Nanobody substitutions against a PqqD family protein

Target, a PqqD family protein: MPGLQLQNRVVVNPAVLSTAVDGSVVLMDIESGRYFGFDPIATDIWTAIAQPCTIDSLCQDLAARYDAPIEQIRISVLAFLTDLQRKKLIEISPE

Starting nanobody binder, numbered sequentially along the chain: EVQLVESGGGVVQPGGSLRLSCAASGFIDGSSLLYWYRQAAGIERELIASILGNAIKYYVDSVKGRFTISRDNSENTMYLQMNSLRAEDTGLYYCAKHNFFYDGDFNPHPEDFIVWGQGTLVTVSS

Folding the sequences together gives this model.
């Protein structure tokens, strides 16, 4: 699997059912019947990609909200999105 | 399956500091979401801090500015630096790791997605 790049666009998979529980997001894959749960950081990321955006713009938005170096945010976000892509929770496209 | 072991708890006076450690017995990659929870007597566990990778951190208001979550470059150990400790910080402190899958009840609570450590006791008293 080729690695994700900052210019790639990302959006939530529209087939994934989601709901809020105590300020967190819980996802359900209807096909498998499995649940996925997000903490506040993951919820912020999920909410930000409800509409298509580049991974770079997502990282810039997070850098404005969290006091962390942008390069460290990029590393963490790319690793997290790679995991979501593997789980088929998001859709990725070239720019 | 990953096992998590906390250490560094103890007795400290108000205003003091402690550093908690969380060691993993298995691999924890850079995409892992890690947490610190605490539990005071008679109260349910509460999330106090979380970290994604080594950069994106969350703190509840009651510890913000006093506690710092971090993990080392090996990503097998997570820390909680606790400064300016208060009596209300007394409790059992758990490290935890996010587990994306849940095969239990139809209406899961966010905590149902968590792998827990055993806890380390922090007592803040004069």
């Amino acid at each position: 699997m080729p690695g994700l790049q900052l210019q790639n666009r990302v959006v939530v998979n529209p087939a994934v059912l989601s709901t809020a529980v105590d300020g967190s997001v819980v996802l359900m894959d209807i096909e498998s019947g499995r649940y996925f749960g997000f903490d506040p950081i993951a919820t912020d990321i999920w909410t930000a990609i409800a509409q298509p955006c580049t991974i770079d713009s997502l990282c810039q938005d997070l850098a404005a909200r969290y006091d962390a170096p942008i390069e460290q945010i990029r590393i963490s976000v790319l690793a997290f999105l790679t995991d979501l892509q593997r789980k088929k929770l998001i859709e990725i496209s070239p720019e | 399956e990953v096992q998590l072991v906390e250490s560094g708890g103890g007795v400290v006076q108000p205003g003091g500091s402690l550093r908690l450690s969380c060691a993993a017995s298995g691999f924890i990659d850079g995409s892992s979401l890690l947490y610190w929870y605490r539990q005071a007597a008679g109260i349910e566990r509460e999330l106090i801090a979380s970290i994604l990778g080594n950069a994106i951190k969350y703190y509840v208001d009651s510890v913000k500015g006093r506690f710092t979550i971090s993990r080392d470059n090996s990503e097998n150990t997570m820390y909680l630096q606790m400064n300016s400790l208060r009596a209300e910080d007394t409790g059992l402190y758990y490290c935890a790791k996010h587990n994306f899958f849940y095969d239990g009840d139809f209406n899961p609570h966010p905590e149902d997605f968590i792998v827990w450590g055993q806890g380390t006791l922090v007592t803040v008293s004069s």

All structures and binding effects here are computational predictions, and none comes from an experimental measurement.

1. Q: With the starting binder as the parent sequence, what follows from changing leucine 52 to threonine and phenylalanine 101 to histidine? A: Predicted binding is much weaker. In the parent, Leu52 in CDR2 contacts target Ile41 and Phe80, while Phe101 in CDR3 meets target Arg34, Phe36 and Lys87. The mutant cannot be placed reliably. Lost hydrophobic contact is a plausible cause, but neither substitution can be blamed alone.

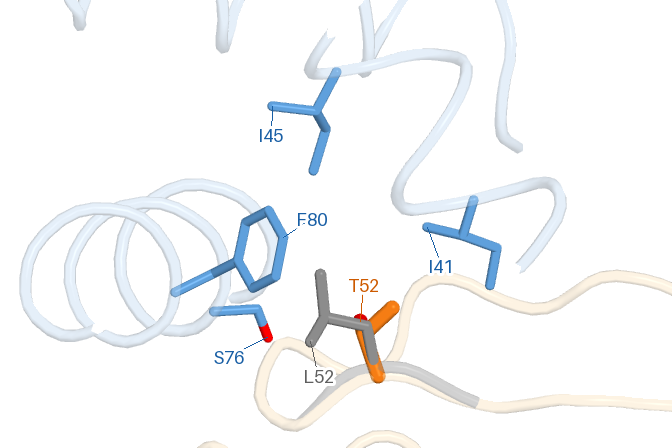
Leucine 52 to threonine, overlaid on the parent pose, with the old side chain gray, the new one orange, and target Ile41, Ile45, Ser76 and Phe80 blue. The close-ups each come from a single predicted structure, whose polar contacts are dashed; a bond that most other predictions lack is treated as absent in the text.

2. Q: How does histidine 98 to serine in CDR3 fare? A: It far outperforms the parent in silico and becomes the parent sequence. His98 lies against target Gly37 and hydrogen-bonds to its backbone, whereas Ser98 has no lasting contact. In CDR1, Ser31 gains target Asp83, and Leu33 gains target Asp39 and Ile41. The smaller side chain may let the binder settle closer.

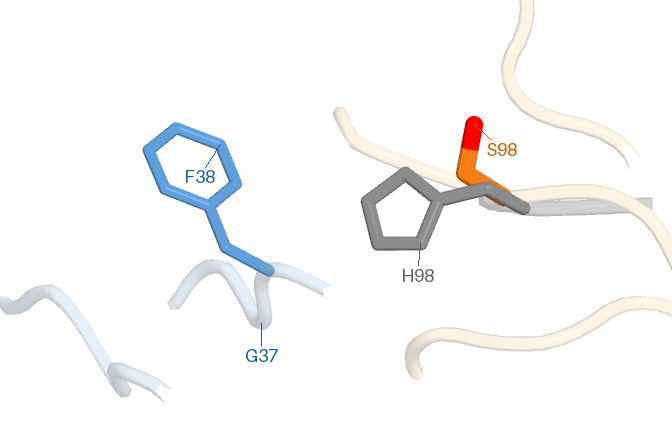
Histidine 98 to serine, beside target Gly37 and Phe38.

3. Q: What is the effect of serine 50 to phenylalanine in CDR2? A: The calculation strongly disfavors it. Ser50 hydrogen-bonds to target Asp39, and the mutant has no dependable binding geometry. A phenyl ring cannot replace that bond and probably crowds the acidic side chain.

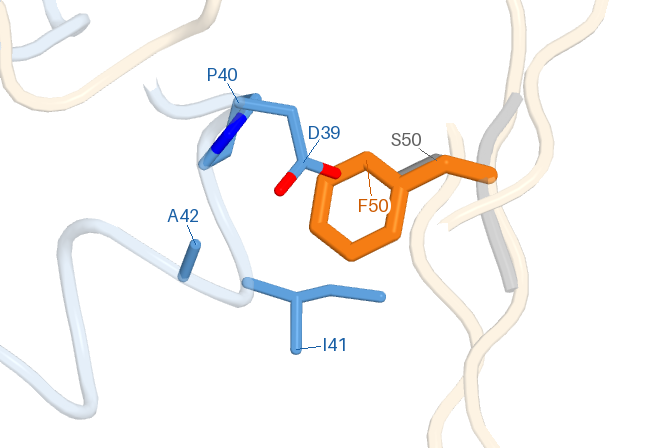
Serine 50 to phenylalanine, overlaid on the parent pose near target Asp39, Pro40, Ile41 and Ala42.

4. Q: What about tyrosine 58 to isoleucine, also in CDR2? A: This mutant underperforms badly in silico. Tyr58 rests on target Pro40 and Ile41, and with isoleucine the binder's placement becomes uncertain. A short, branched chain may be unable to cover this patch as a flat ring does.

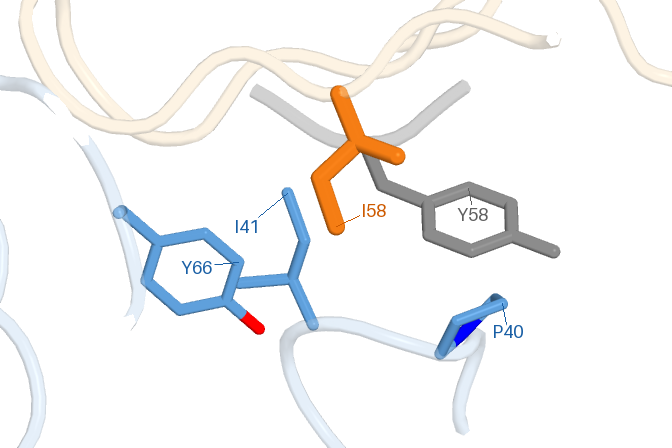
Tyrosine 58 to isoleucine, with target Pro40, Ile41 and Tyr66.

5. Q: How do serine 31 to histidine in CDR1 and tyrosine 102 to isoleucine in CDR3 perform together? A: Predicted binding is weaker. His31 keeps target Ala79 but loses Asp83, and binder Leu33 loses target Ile41. Tyr102 only grazes target Arg34 and Tyr35, while Ile102 makes a backbone-to-backbone hydrogen bond with the latter. The losses may outweigh that bond, though the two substitutions cannot be judged separately.

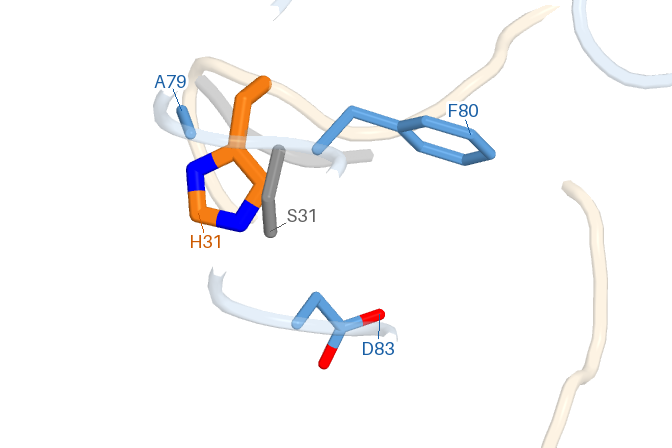
Serine 31 to histidine, near target Ala79, Phe80 and Asp83.

6. Q: What happens when CDR3 takes both tyrosine 102 to histidine and proline 108 to isoleucine? A: Predicted binding is much stronger, and both enter the parent sequence. Pro108 contacts target Tyr35, whereas Ile108 lies along target strand residues Leu27, Met28 and Asp29. His102 has no persistent partner. The binder shifts, bringing its Leu33 to target Ala42 and its Phe100 from target Lys87 to Leu84. New hydrophobic packing may explain the gain, but the credit belongs to the pair.

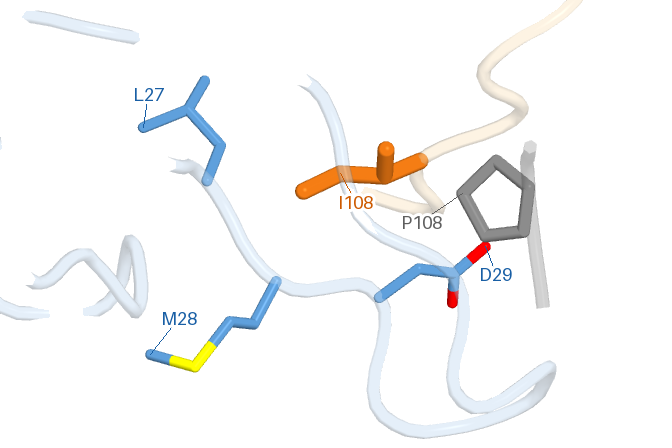
Proline 108 to isoleucine, with the old binder overlaid on the new pose beside target Leu27, Met28 and Asp29.

7. Q: How does serine 31 to lysine compare with this parent? A: It is heavily disfavored by the calculation. Ser31 here touches target helix residue Ala79, and Lys31 reaches Asp83 as well. Lysine beside an aspartate looks attractive, so the contacts do not explain the result.

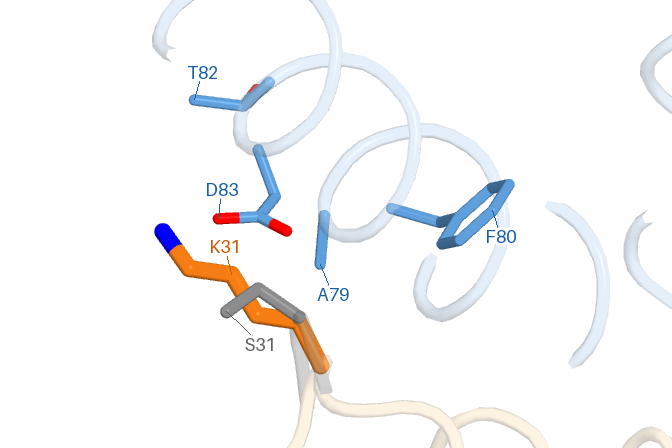
Serine 31 to lysine, with target Ala79, Phe80, Thr82 and Asp83.

8. Q: What does isoleucine 108 to leucine do? A: It makes predicted binding far weaker. Ile108 contacts target Leu27, Met28 and Asp29, but Leu108 finds no stable partner, and binder Phe106 loses target Ala15. Since the two side chains are isomers, shape or backbone preference probably matters beyond hydrophobicity.

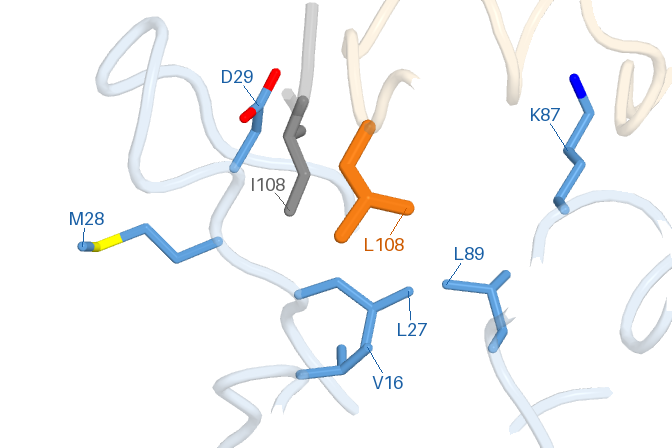
Isoleucine 108 to leucine, near target Val16, Leu27, Met28 and Asp29.

9. Q: What results from phenylalanine 106 to tyrosine in CDR3? A: In silico, the mutant underperforms by a wide margin. Phe106 sits on target loop residues Ala15 and Val16, while Tyr106 holds no regular contact and the binder moves. The added hydroxyl may be costly to bury against these nonpolar residues.

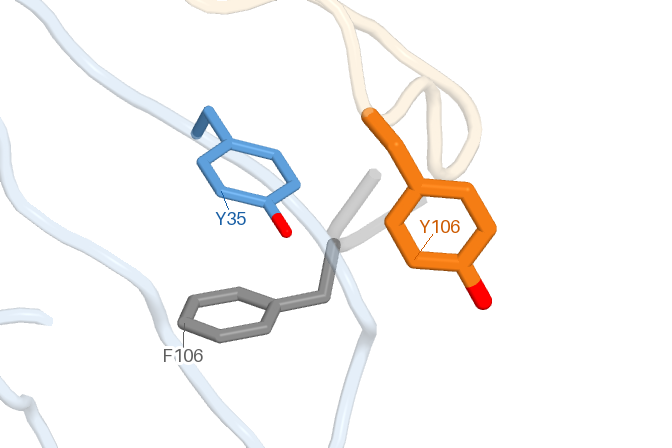
Phenylalanine 106 to tyrosine, with the old binder overlaid on the new pose and target Tyr35 drawn.

10. Q: How does the calculation treat proline 110 to leucine in CDR3? A: It disfavors the substitution. Pro110 touches target Arg34, and Leu110 touches target Ser24 instead. Binder Phe100 also loses target Phe80 and Leu84, and binder Ile108 loses target Asp29. Proline's rigidity may help hold the whole loop in place.

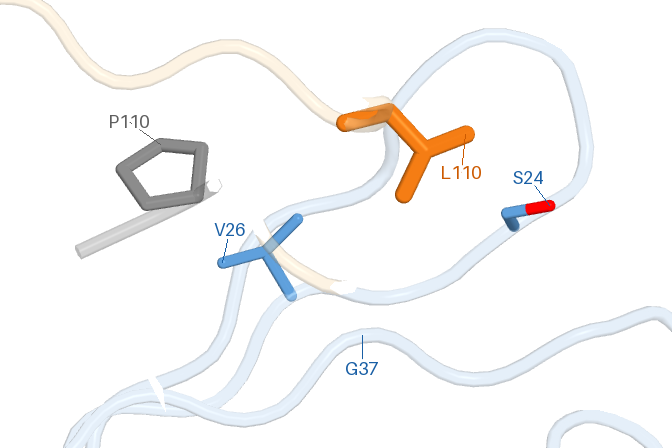
Proline 110 to leucine, with the old binder overlaid on the new pose near target Ser24, Val26 and Gly37.

11. Q: What comes of pairing lysine 57 to phenylalanine in CDR2 with phenylalanine 113 to isoleucine in CDR3? A: Predicted binding is much weaker. Either residue at 57 only brushes target Ile41 and Tyr66. Ile113 keeps target Phe36 but loses Leu27, and binder Phe100 loses target Phe80. Looser CDR3 packing may contribute, although neither substitution is tested alone.

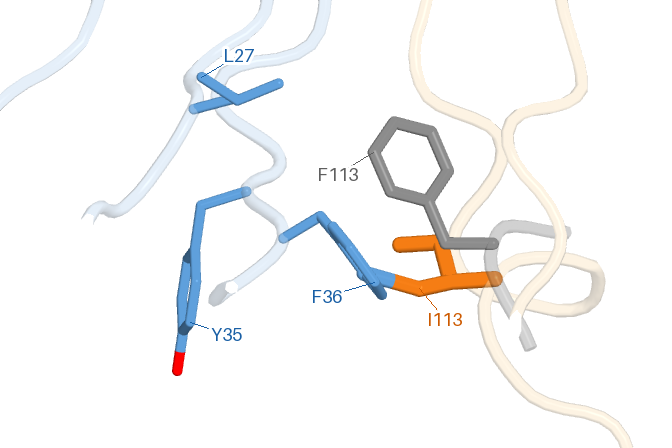
Phenylalanine 113 to isoleucine, with target Leu27, Tyr35 and Phe36.

12. Q: And phenylalanine 113 to methionine? A: This mutant is favored by the calculation and becomes the parent sequence. Met113 keeps target Phe36 and loses Leu27, just as isoleucine does, so its own contacts do not explain the gain. Binder Leu52 adds contact with target Ser76, perhaps because flexible methionine permits a small adjustment across the interface.

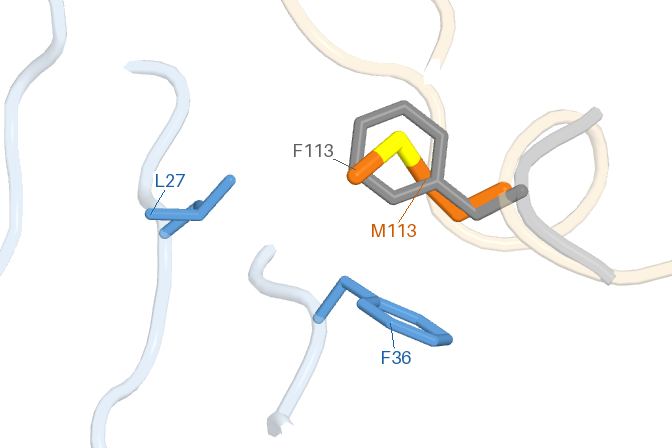
Phenylalanine 113 to methionine, beside target Leu27 and Phe36.

13. Q: Where does isoleucine 51 to leucine in CDR2 leave the binder? A: It underperforms the parent in silico. Both residues make only marginal contact with target Ile41, which binder Ser50 now also touches. These contacts offer no clear reason for the decline.

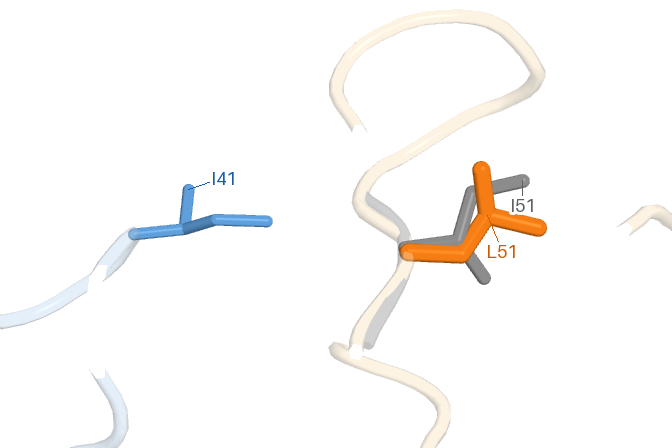
Isoleucine 51 to leucine, near target Ile41.

14. Q: What is the outcome of isoleucine 108 to phenylalanine? A: Predicted binding is about the same, and the parent keeps isoleucine. Ile108 now contacts target Leu27, Met28, Tyr35 and Phe36, whereas Phe108 contacts target Val16, Leu27 and Leu89. Target Glu31 gains a hydrogen bond from binder Asn107 but lies near the like charge of binder Asp105. Gains and losses appear to cancel.

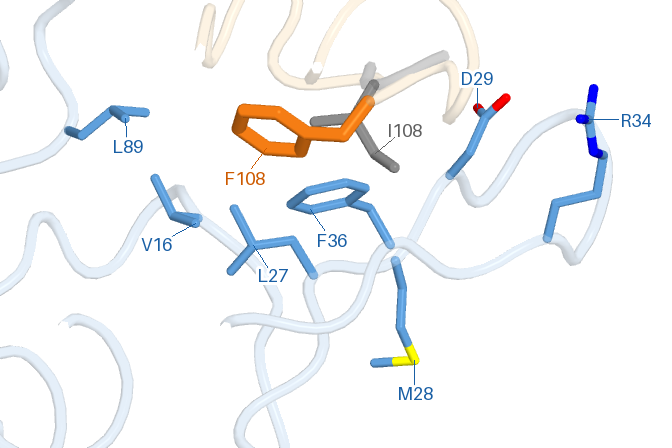
Isoleucine 108 to phenylalanine, among target Val16, Leu27, Met28, Phe36 and Leu89.

15. Q: How does phenylalanine 100 to aspartate in CDR3 perform? A: The calculation disfavors it sharply. Phe100 nestles among target Phe36, Phe38, Phe80 and Leu84. Asp100 merely skims target Lys87, and the binder shifts. A carboxylate is presumably too costly to bury in that hydrophobic pocket.

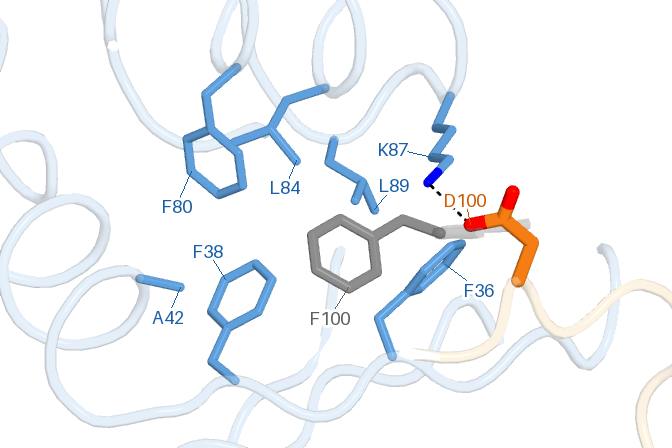
Phenylalanine 100 to aspartate, with target Phe36, Phe38, Phe80, Leu84 and Lys87.

16. Q: What follows from isoleucine 56 to phenylalanine in CDR2? A: Predicted binding is far weaker. Ile56 contacts target Ile41, Tyr66 and Ile73, and the ring adds target Leu62, Ser76 and Val77. However, binder Leu33 loses target Ala42 and Phe80, and framework Leu47 loses target Asp39. The extra bulk may pry neighboring parts of the interface apart.

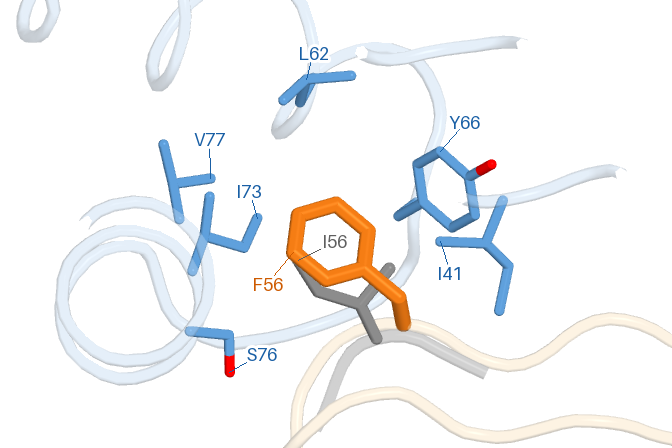
Isoleucine 56 to phenylalanine, among target Ile41, Leu62, Tyr66, Ile73, Ser76 and Val77.

17. Q: How does asparagine 107 to arginine in CDR3 fare? A: It roughly ties with the parent in silico and is not carried forward. Asn107 touches target Asp29, while Arg107 forms salt bridges with target Asp29 and Glu31. The cost of desolvating and ordering arginine may offset the attraction.

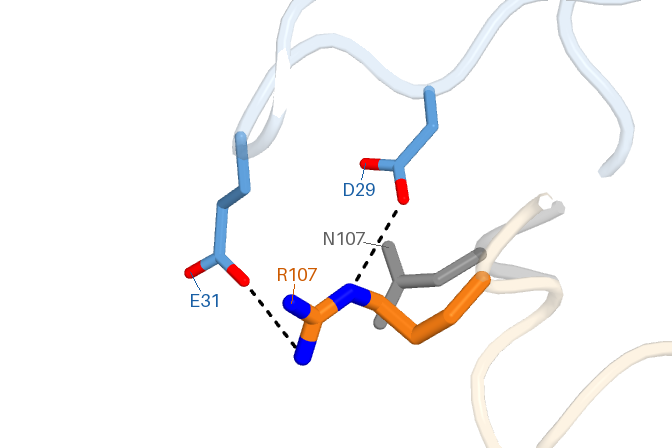
Asparagine 107 to arginine, beside target Asp29 and Glu31.

18. Q: What do serine 31 to tyrosine and phenylalanine 100 to arginine do together? A: The mutant greatly underperforms in silico. Tyr31 keeps target Ala79 but loses Asp83. Arg100 leaves the hydrophobic pocket and scarcely reaches target Tyr35, and the binder shifts. An emptied pocket would fit the aspartate result, but Tyr31 may also contribute.

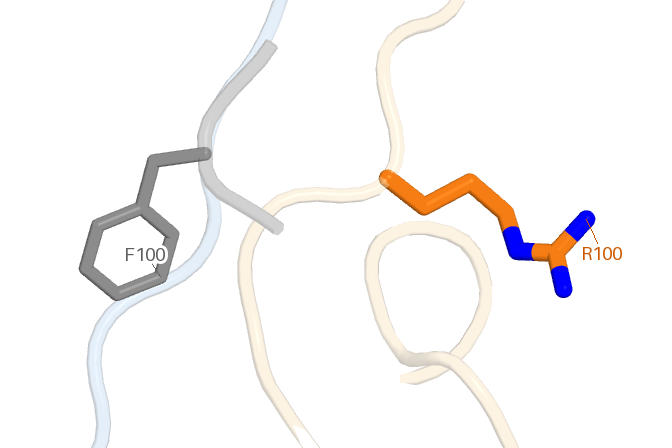
Phenylalanine 100 to arginine, with the old binder overlaid on the new pose.

The best design carries histidine 98 to serine, tyrosine 102 to histidine, proline 108 to isoleucine and phenylalanine 113 to methionine. Its predicted binding is much stronger than that of the starting binder, and its interface is modelled with confidence.

Final sequence: EVQLVESGGGVVQPGGSLRLSCAASGFIDGSSLLYWYRQAAGIERELIASILGNAIKYYVDSVKGRFTISRDNSENTMYLQMNSLRAEDTGLYYCAKSNFFHDGDFNIHPEDMIVWGQGTLVTVSS

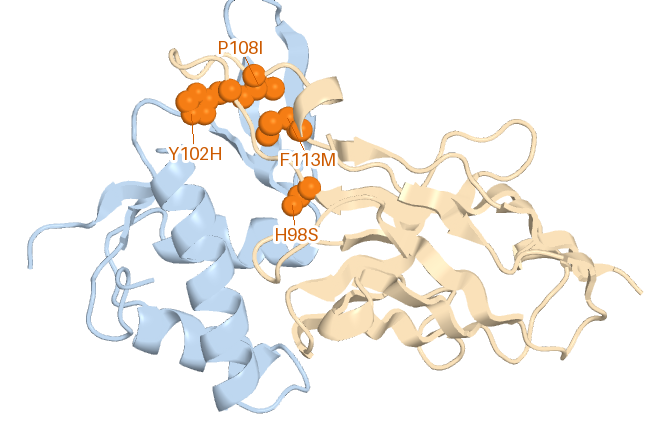
The final complex, with the target pale blue, the binder pale orange, and side chains that differ from the start as orange spheres.

Against this target, the predictions favor closely fitted hydrophobic side chains. In CDR3, these are Phe100 in the pocket of target Phe36, Phe38, Phe80 and Leu84, Phe106 on target Ala15 and Val16, isoleucine or phenylalanine at 108 against target Leu27, and Met113 on target Phe36. Binder Leu33, Leu52, Ile56 and Tyr58 surround target Ile41. The calculations also favor a rigid proline at binder position 110 and small serines at 31, 50 and 98, with Ser50 hydrogen-bonding to target Asp39.

In the binder, they disfavor charge at 100, extra bulk at 31, 50 or 56, isoleucine at 58, tyrosine at 106, and leucine at 51, 108 or 110. Added contacts or salt bridges alone do not ensure stronger predicted binding.